# Substitutions in a minibinder against a Croceicoccus naphthovorans globin

The starting design was an 84-residue helical minibinder, modelled against a globin from Croceicoccus naphthovorans.

Target sequence: MTTVREPTTPYEALGGADTFRRIVDRFYDLMDSEPRFAELRAMHAADLAPMREALASFLGGWAGGPRDWFEANPGRCMFSVHGEFPIDATTAGQWADAMKQAISEADMPSADLAAQLSQRLTAMARAMGAN

Starting design: SMSPKDLFRLGLYIALILSGEEDSEEIKEIVINMLEKSDNPYAKKTLKYFRQFLKAEKGSKKAKRLAYKIFKEFDRFALDEYYQ

Modelled complex:
Amino acid sequence: MTTVREPTTPYEALGGADTFRRIVDRFYDLMDSEPRFAELRAMHAADLAPMREALASFLGGWAGGPRDWFEANPGRCMFSVHGEFPIDATTAGQWADAMKQAISEADMPSADLAAQLSQRLTAMARAMGAN
Amino acid sequence: SMSPKDLFRLGLYIALILSGEEDSEEIKEIVINMLEKSDNPYAKKTLKYFRQFLKAEKGSKKAKRLAYKIFKEFDRFALDEYYQ
């Protein structure tokens, strides 16, 4: 029997669409409710619903899931669209802290992959916010 | 081709180096060697910008601009590999 060469993606290993929905919904709930994220919240529009959809779609595809966001946004990455955007160390730190907490609460199937996801996303945020 | 697990770990090493959280010459060399093994054009661009980042002044505008390019090209590389 020929082995299929399409191994499990991080998207599937992390729990698929439900996991990324939980992470993103919690991330924005934290940002919207906790004073420690006020500077980051101020960078966002009053209605967060479009951002919830965009980030969940982006992260899913980024991890090897459905590519809907990338197909609708050819040549664009969420961070590259904001590449010259003034993200400073404060808002990057808030982004990283909120994302770390959201991931820690998402009840993921793999603790190892959850830790790698958290480290990678927080390091990406810090790299982009570095002075 | 690179396994999804190795791709994810490579992306983590890149992010840690770009953030300054990892400065080990051993880890930098692992990143270079893993990217060099691929014929994918996005892996080649990632490697090109990564080498330039390593030479750029830490915290400079140039280093930050290179970090954006590296993340962009690596994400494209990873997506190509996932679909294979």

All structures and binding outcomes here came from computational prediction, and none was tested experimentally.

The binder met the target mainly through its first and fourth helices. On helix 1, Phe8 lay against target Pro10, Trp62, Gln116, Leu117 and Arg120, while Leu12 and Ser19 followed the target helix running from Gln116 to Ala127. Binder Glu21, in a loop, formed a salt bridge with target Arg126. On helix 4, Lys64, Tyr68 and Phe71 surrounded target Met128. Further along, Asp75 hydrogen-bonded to target Trp62, Leu79 rested on target Phe70, and Tyr82 lay near the target's N-terminus.

Each mutant was made from, and compared with, the best design so far. All substitutions were in the binder.

## p.Leu7Ala/p.Lys64His/p.Phe71Met/p.Leu79Val

This mutant underperformed the starting design in silico. Ala7, like the leucine, only grazed target Arg120. His64 kept the hydrogen bond to the backbone of target Met128 but lost the one to Ile87. Met71 no longer reached target Ala127, and Val79 touched target Arg67 as well as Phe70. No single substitution could be blamed.

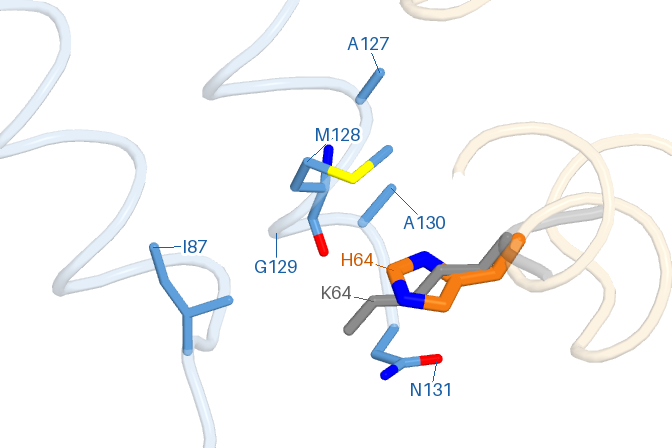
Close-up of p.Lys64His near target Ile87, Met128 and Asn131, with the old side chain gray, the new one orange and target residues blue. Here and below, any dashes link polar atoms that lie close in one sampled model; a bond that most other predictions lack is treated as absent in the text.

## p.Glu21Ala/p.Phe74Tyr

The pair underperformed by a wide margin in silico. Ala21 gave up the salt bridge to target Arg126 and found no stable replacement, while Tyr74 brushed target Arg120 much as phenylalanine had. The lost charge pair was a plausible cause, though it was not tested separately.

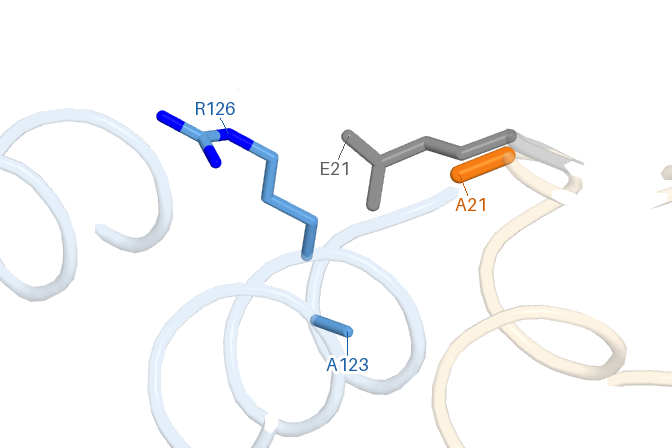
Position 21 in p.Glu21Ala, with target Ala123 and Arg126.

## p.Phe71His

On its own, p.Phe71His underperformed badly in silico. Phe71, on helix 4, had covered target Met124, Ala127 and Met128. Histidine kept Met124 and touched target Phe79 but left the other two. A smaller, more polar ring probably suited this hydrophobic patch poorly.

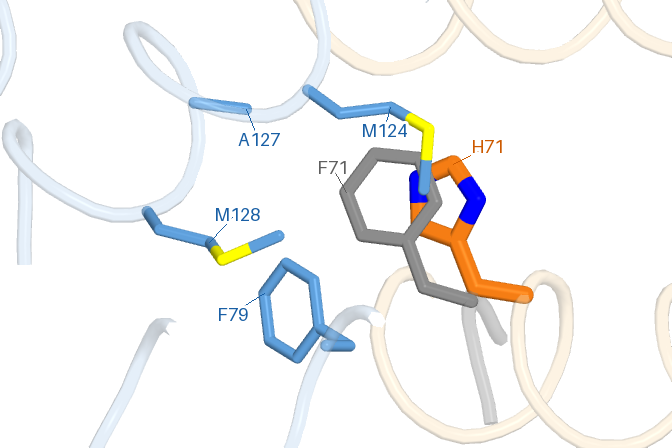
p.Phe71His beside target Phe79, Met124, Ala127 and Met128.

## p.Tyr68Arg/p.Phe74Leu

In silico, this mutant greatly underperformed the starting design. Arg68 stayed against target Met128 but lost the tyrosine's contact with target Phe79, and Leu74 remained at the fringe of target Arg120. The whole binder shifted, separating its Phe8 from Arg120. A charge on a nonpolar surface may have contributed, but the substitutions were not separated.

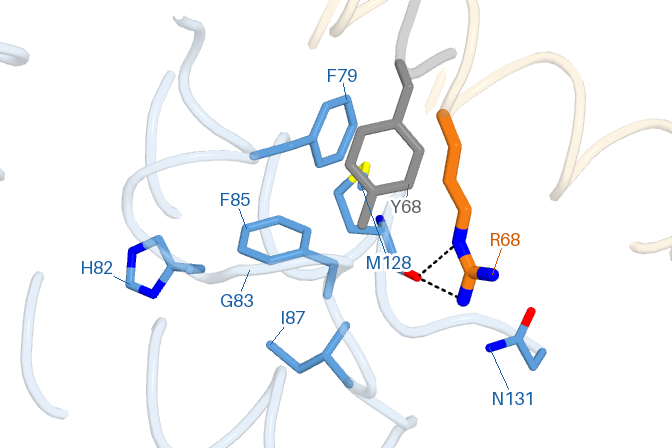
p.Tyr68Arg with target Phe79, Phe85, Ile87 and Met128.

## p.Phe74Val

The p.Phe74Val mutant underperformed in silico. Phe74 had only skimmed target Arg120, and valine made no lasting contact. So small a change at the interface did not readily explain the result. The ring may have supported the binder's own fold, or the β-branched valine may have suited helix 4 less well.

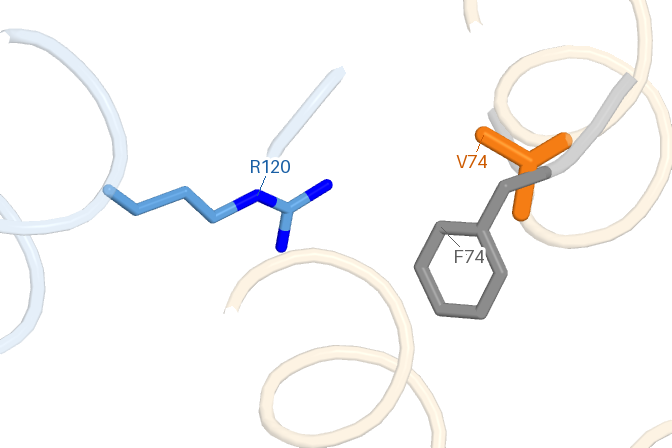
p.Phe74Val next to target Arg120.

## p.Arg9Phe/p.Leu16Arg

These helix 1 substitutions together underperformed heavily in silico. Phe9 settled against target Gln116, which arginine had only grazed, while position 16 traded a faint contact with target Ala123 for one with Gln119. Binder Leu12 lost target Arg120, and binder Ser19 lost Ala123 and Ala127, suggesting that the helix sat less snugly.

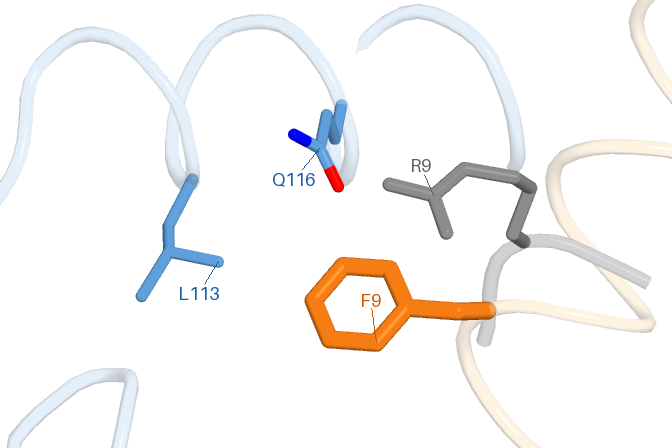
p.Arg9Phe near target Leu113 and Gln116.

## p.Ser19Ala/p.Asp75Thr/p.Ala78Glu/p.Leu79Gln

This mutant outperformed the starting design in silico, and all four substitutions were carried forward. Ala19 kept the serine's contacts with target Ala123 and Ala127. Thr75 surrendered the aspartate's hydrogen bond to target Trp62. Glu78 formed a salt bridge with target Arg120, where alanine had made no stable contact. Gln79 exchanged the leucine's contact with target Phe70 for hydrogen bonds to target Arg67 and the backbone of Gly61 and Trp62. The new polar pairings were likely contributors, although this mutant could not apportion credit.

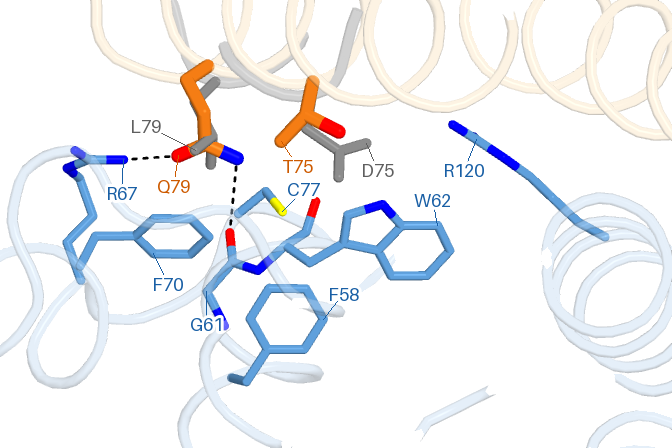
p.Leu79Gln and p.Asp75Thr among target Gly61, Trp62, Arg67 and Phe70.

## p.Glu78Ala/p.Gln79Pro

The double mutant severely underperformed the best design so far in silico. No reliable binding pose emerged, so its contacts could not be read. Alanine could not pair with target Arg120, and proline both lacked the glutamine's side-chain amide and risked distorting helix 4.

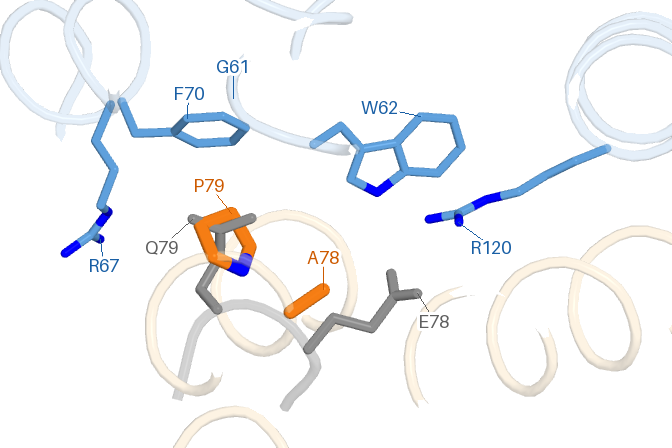
p.Gln79Pro and p.Glu78Ala with target Gly61, Trp62, Arg67 and Arg120.

## p.Phe8Leu

With p.Phe8Leu, the design underperformed in silico. Phe8 had spanned target Pro10, Gln116, Leu117 and Arg120, whereas leucine held only Pro10. Being hydrophobic was apparently not enough here, and the site seemed to need the ring's breadth.

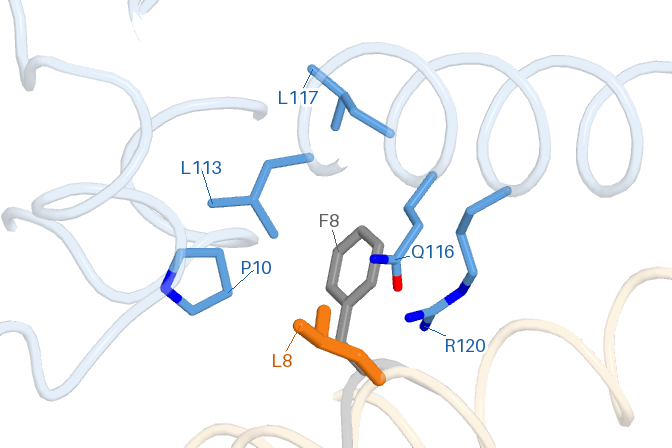
p.Phe8Leu facing target Pro10, Gln116, Leu117 and Arg120.

## p.Ala19Asp/p.Gln79Lys

This combination underperformed drastically in silico, and its placement on the target was uncertain. Asp19 put a charge where alanine had met target Ala123 and Ala127. Lys79 replaced a hydrogen-bond partner of target Arg67 with a positive charge. Either could have disrupted the interface.

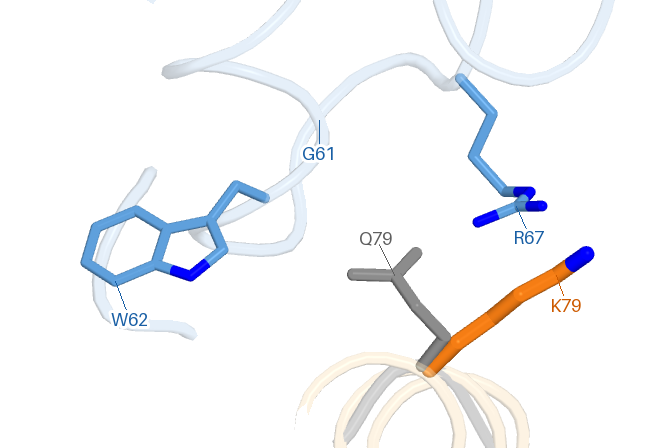
p.Gln79Lys, overlaid on the earlier design's pose, with target Gly61, Trp62 and Arg67.

## p.Glu78Ala

Made alone, p.Glu78Ala underperformed by a large margin in silico. The salt bridge to target Arg120 vanished and alanine contacted nothing steadily. Binder Gln79 also lost its hydrogen bond to the backbone of target Trp62, and binder Ala19 slipped off target Ala123. This reversion isolated Glu78 as important, probably because its charge pair anchored helix 4.

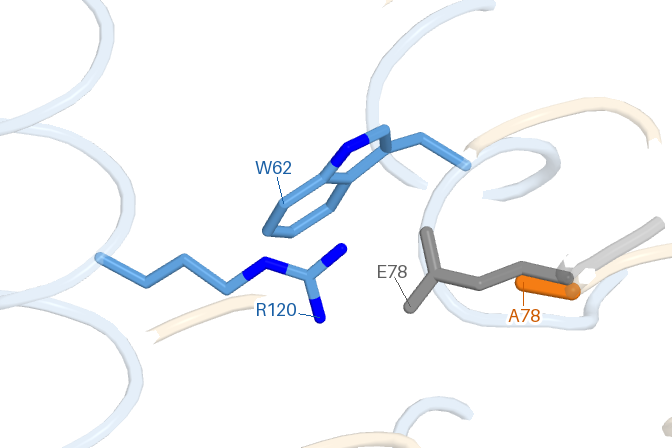
p.Glu78Ala with target Trp62 and Arg120.

## p.Gln79Arg

The p.Gln79Arg mutant also underperformed sharply in silico. Arginine lay against target Arg67 and Phe70 but lost the glutamine's hydrogen bonds to Gly61, Trp62 and Arg67. It also brought like charges together, so repulsion probably compounded the loss.

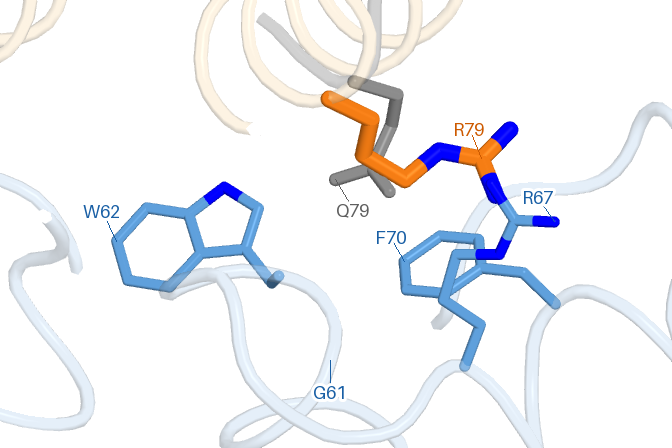
p.Gln79Arg among target Gly61, Trp62, Arg67 and Phe70.

## p.Gly11Lys/p.Ala19Lys

In silico, the two lysines underperformed the best design so far by a great deal, yielding no dependable pose. Gly11 had just touched target Arg120, and Ala19 had sat against target Ala123 and Ala127. Long, positive side chains may have crowded helix 1 away from this arginine-bearing surface.

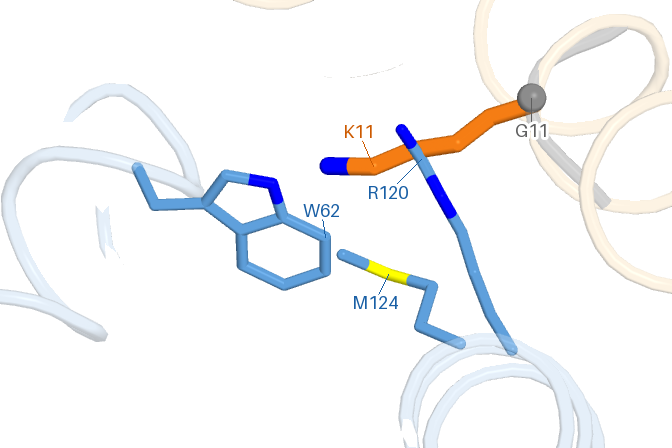
p.Gly11Lys, overlaid on the earlier design's pose, with target Trp62, Arg120 and Met124.

## p.Tyr83His

The p.Tyr83His mutant outperformed the best design so far in silico and replaced it. Near the binder's C-terminus, Tyr83 had hydrogen-bonded to the backbone of target Gly61, Gly64 and Gly65 and rested on both Gly64 and Gly65 as well as Arg67. Histidine kept only the Arg67 contact. The contacts, having diminished, did not explain the gain.

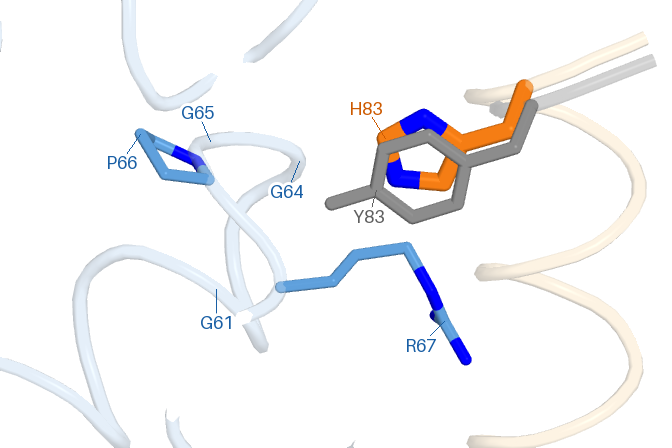
p.Tyr83His beside target Gly61, Gly64, Gly65 and Arg67.

## p.Ala19Lys/p.Tyr68Leu

This pair underperformed very substantially in silico. Lys19 kept target Ala123, lost Ala127 and came close to the like-charged Arg126, whose salt bridge with binder Glu21 broke. Leu68 retained target Met128 but not the tyrosine's contacts with Cys77 and Phe85. Both repulsion and reduced hydrophobic coverage were plausible causes.

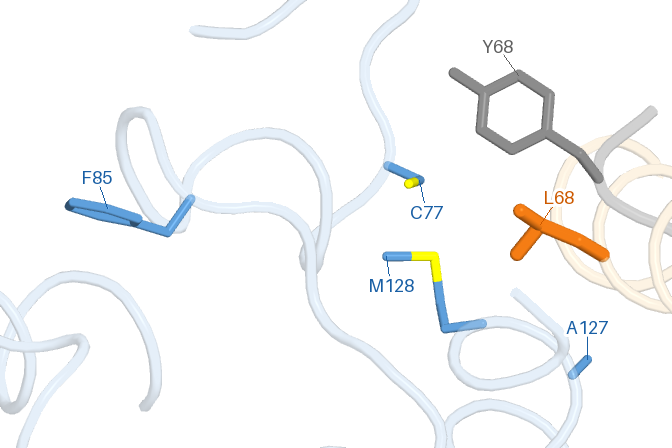
p.Tyr68Leu with target Cys77, Phe85 and Met128.

## p.Pro4Asn/p.Lys5Phe

Together, these substitutions outperformed the best design so far in silico, and both were kept. Where Pro4 had leaned on target Thr8, asparagine hydrogen-bonded to its backbone. Lys5 had made no stable contact, but Phe5 nestled against target Pro7, Thr8, Thr9, Pro10, Ala13 and Leu113. Binder Phe8 also gained target Leu113. The enlarged hydrophobic contact probably helped, though neither substitution was tested alone.

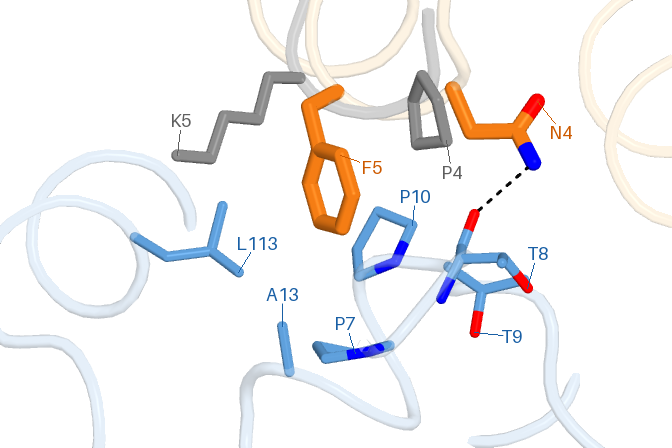
p.Lys5Phe and p.Pro4Asn against target Pro7, Thr8, Pro10, Ala13 and Leu113.

## p.Glu21Asp/p.Glu78Trp

The mutant greatly underperformed in silico. The shorter Asp21 kept the salt bridge to target Arg126 but no longer lay against it. Trp78 met target Gly61, Trp62 and Phe70 at the cost of the Arg120 salt bridge, and binder Phe8 lost target Trp62 and Arg120. As with alanine, the missing charge at position 78 was a likely cause.

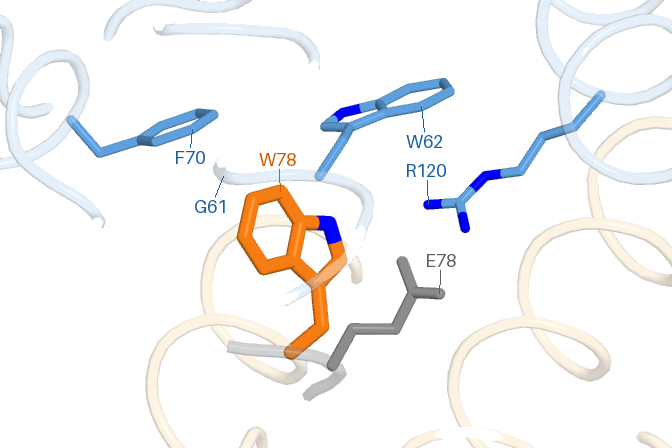
p.Glu78Trp with target Gly61, Trp62, Phe70 and Arg120.

## p.Ala19Phe/p.Glu21Tyr/p.Phe71Met/p.Thr75Leu

In silico, this set underperformed the best design so far by a long way. Phe19 added a contact with target Met124, and Leu75 settled on target Phe70, which threonine had only grazed. However, Tyr21 abandoned the Arg126 salt bridge for target Ala123, and Met71 kept target Met124 while losing Phe79, Ala127 and Met128. The added bulk apparently did not make up for those losses.

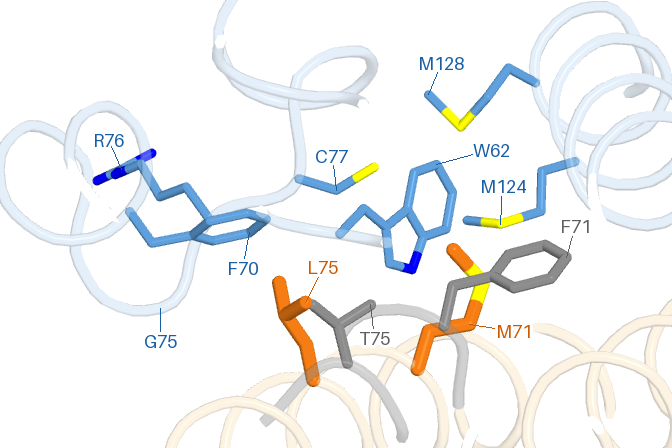
p.Phe71Met and p.Thr75Leu near target Trp62, Phe70, Met124 and Met128.

## The resulting design

The best design overall carried p.Pro4Asn/p.Lys5Phe/p.Ser19Ala/p.Asp75Thr/p.Ala78Glu/p.Leu79Gln/p.Tyr83His. It far outperformed the starting design in silico, and its interface was predicted with confidence.

Final design: SMSNFDLFRLGLYIALILAGEEDSEEIKEIVINMLEKSDNPYAKKTLKYFRQFLKAEKGSKKAKRLAYKIFKEFTRFEQDEYHQ

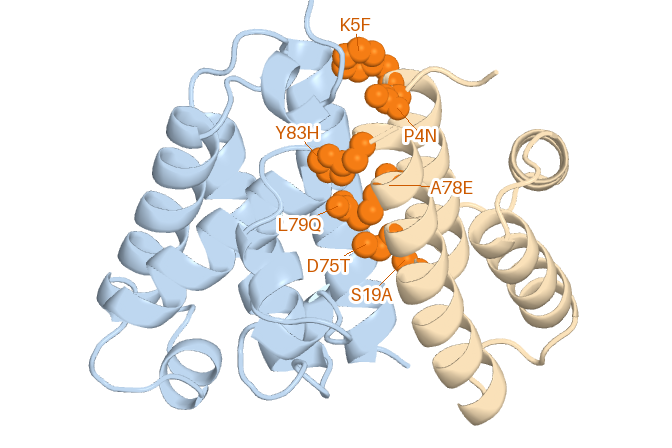
The final complex, with the target pale blue, the binder pale orange and side chains that differ from the start as orange spheres.

## What the predictions favored

The predictions favored aromatic side chains on the target's hydrophobic patches. Single substitutions supported binder Phe8, near target Pro10 and Leu117, and binder Phe71, on target Met124, Ala127 and Met128. Combined substitutions pointed less directly to binder Phe5 at the target's N-terminus and binder Tyr68 beside target Met128. Binder Phe74 was preferred to valine, and His83 to tyrosine, for reasons the contacts did not reveal.

The target's arginines called for acidic or neutral polar partners. The clearest case was binder Glu78 with target Arg120. Binder Gln79 suited target Arg67 and the nearby backbone, and binder Glu21 paired with target Arg126, although it was never changed alone. Position 19 appeared to need a small, uncharged residue against target Ala123 and Ala127, again judging only from combinations.

The predictions argued against placing positive charges near those arginines, shrinking the interface aromatics at positions 8, 68 and 71, and trading a salt bridge for hydrophobic bulk.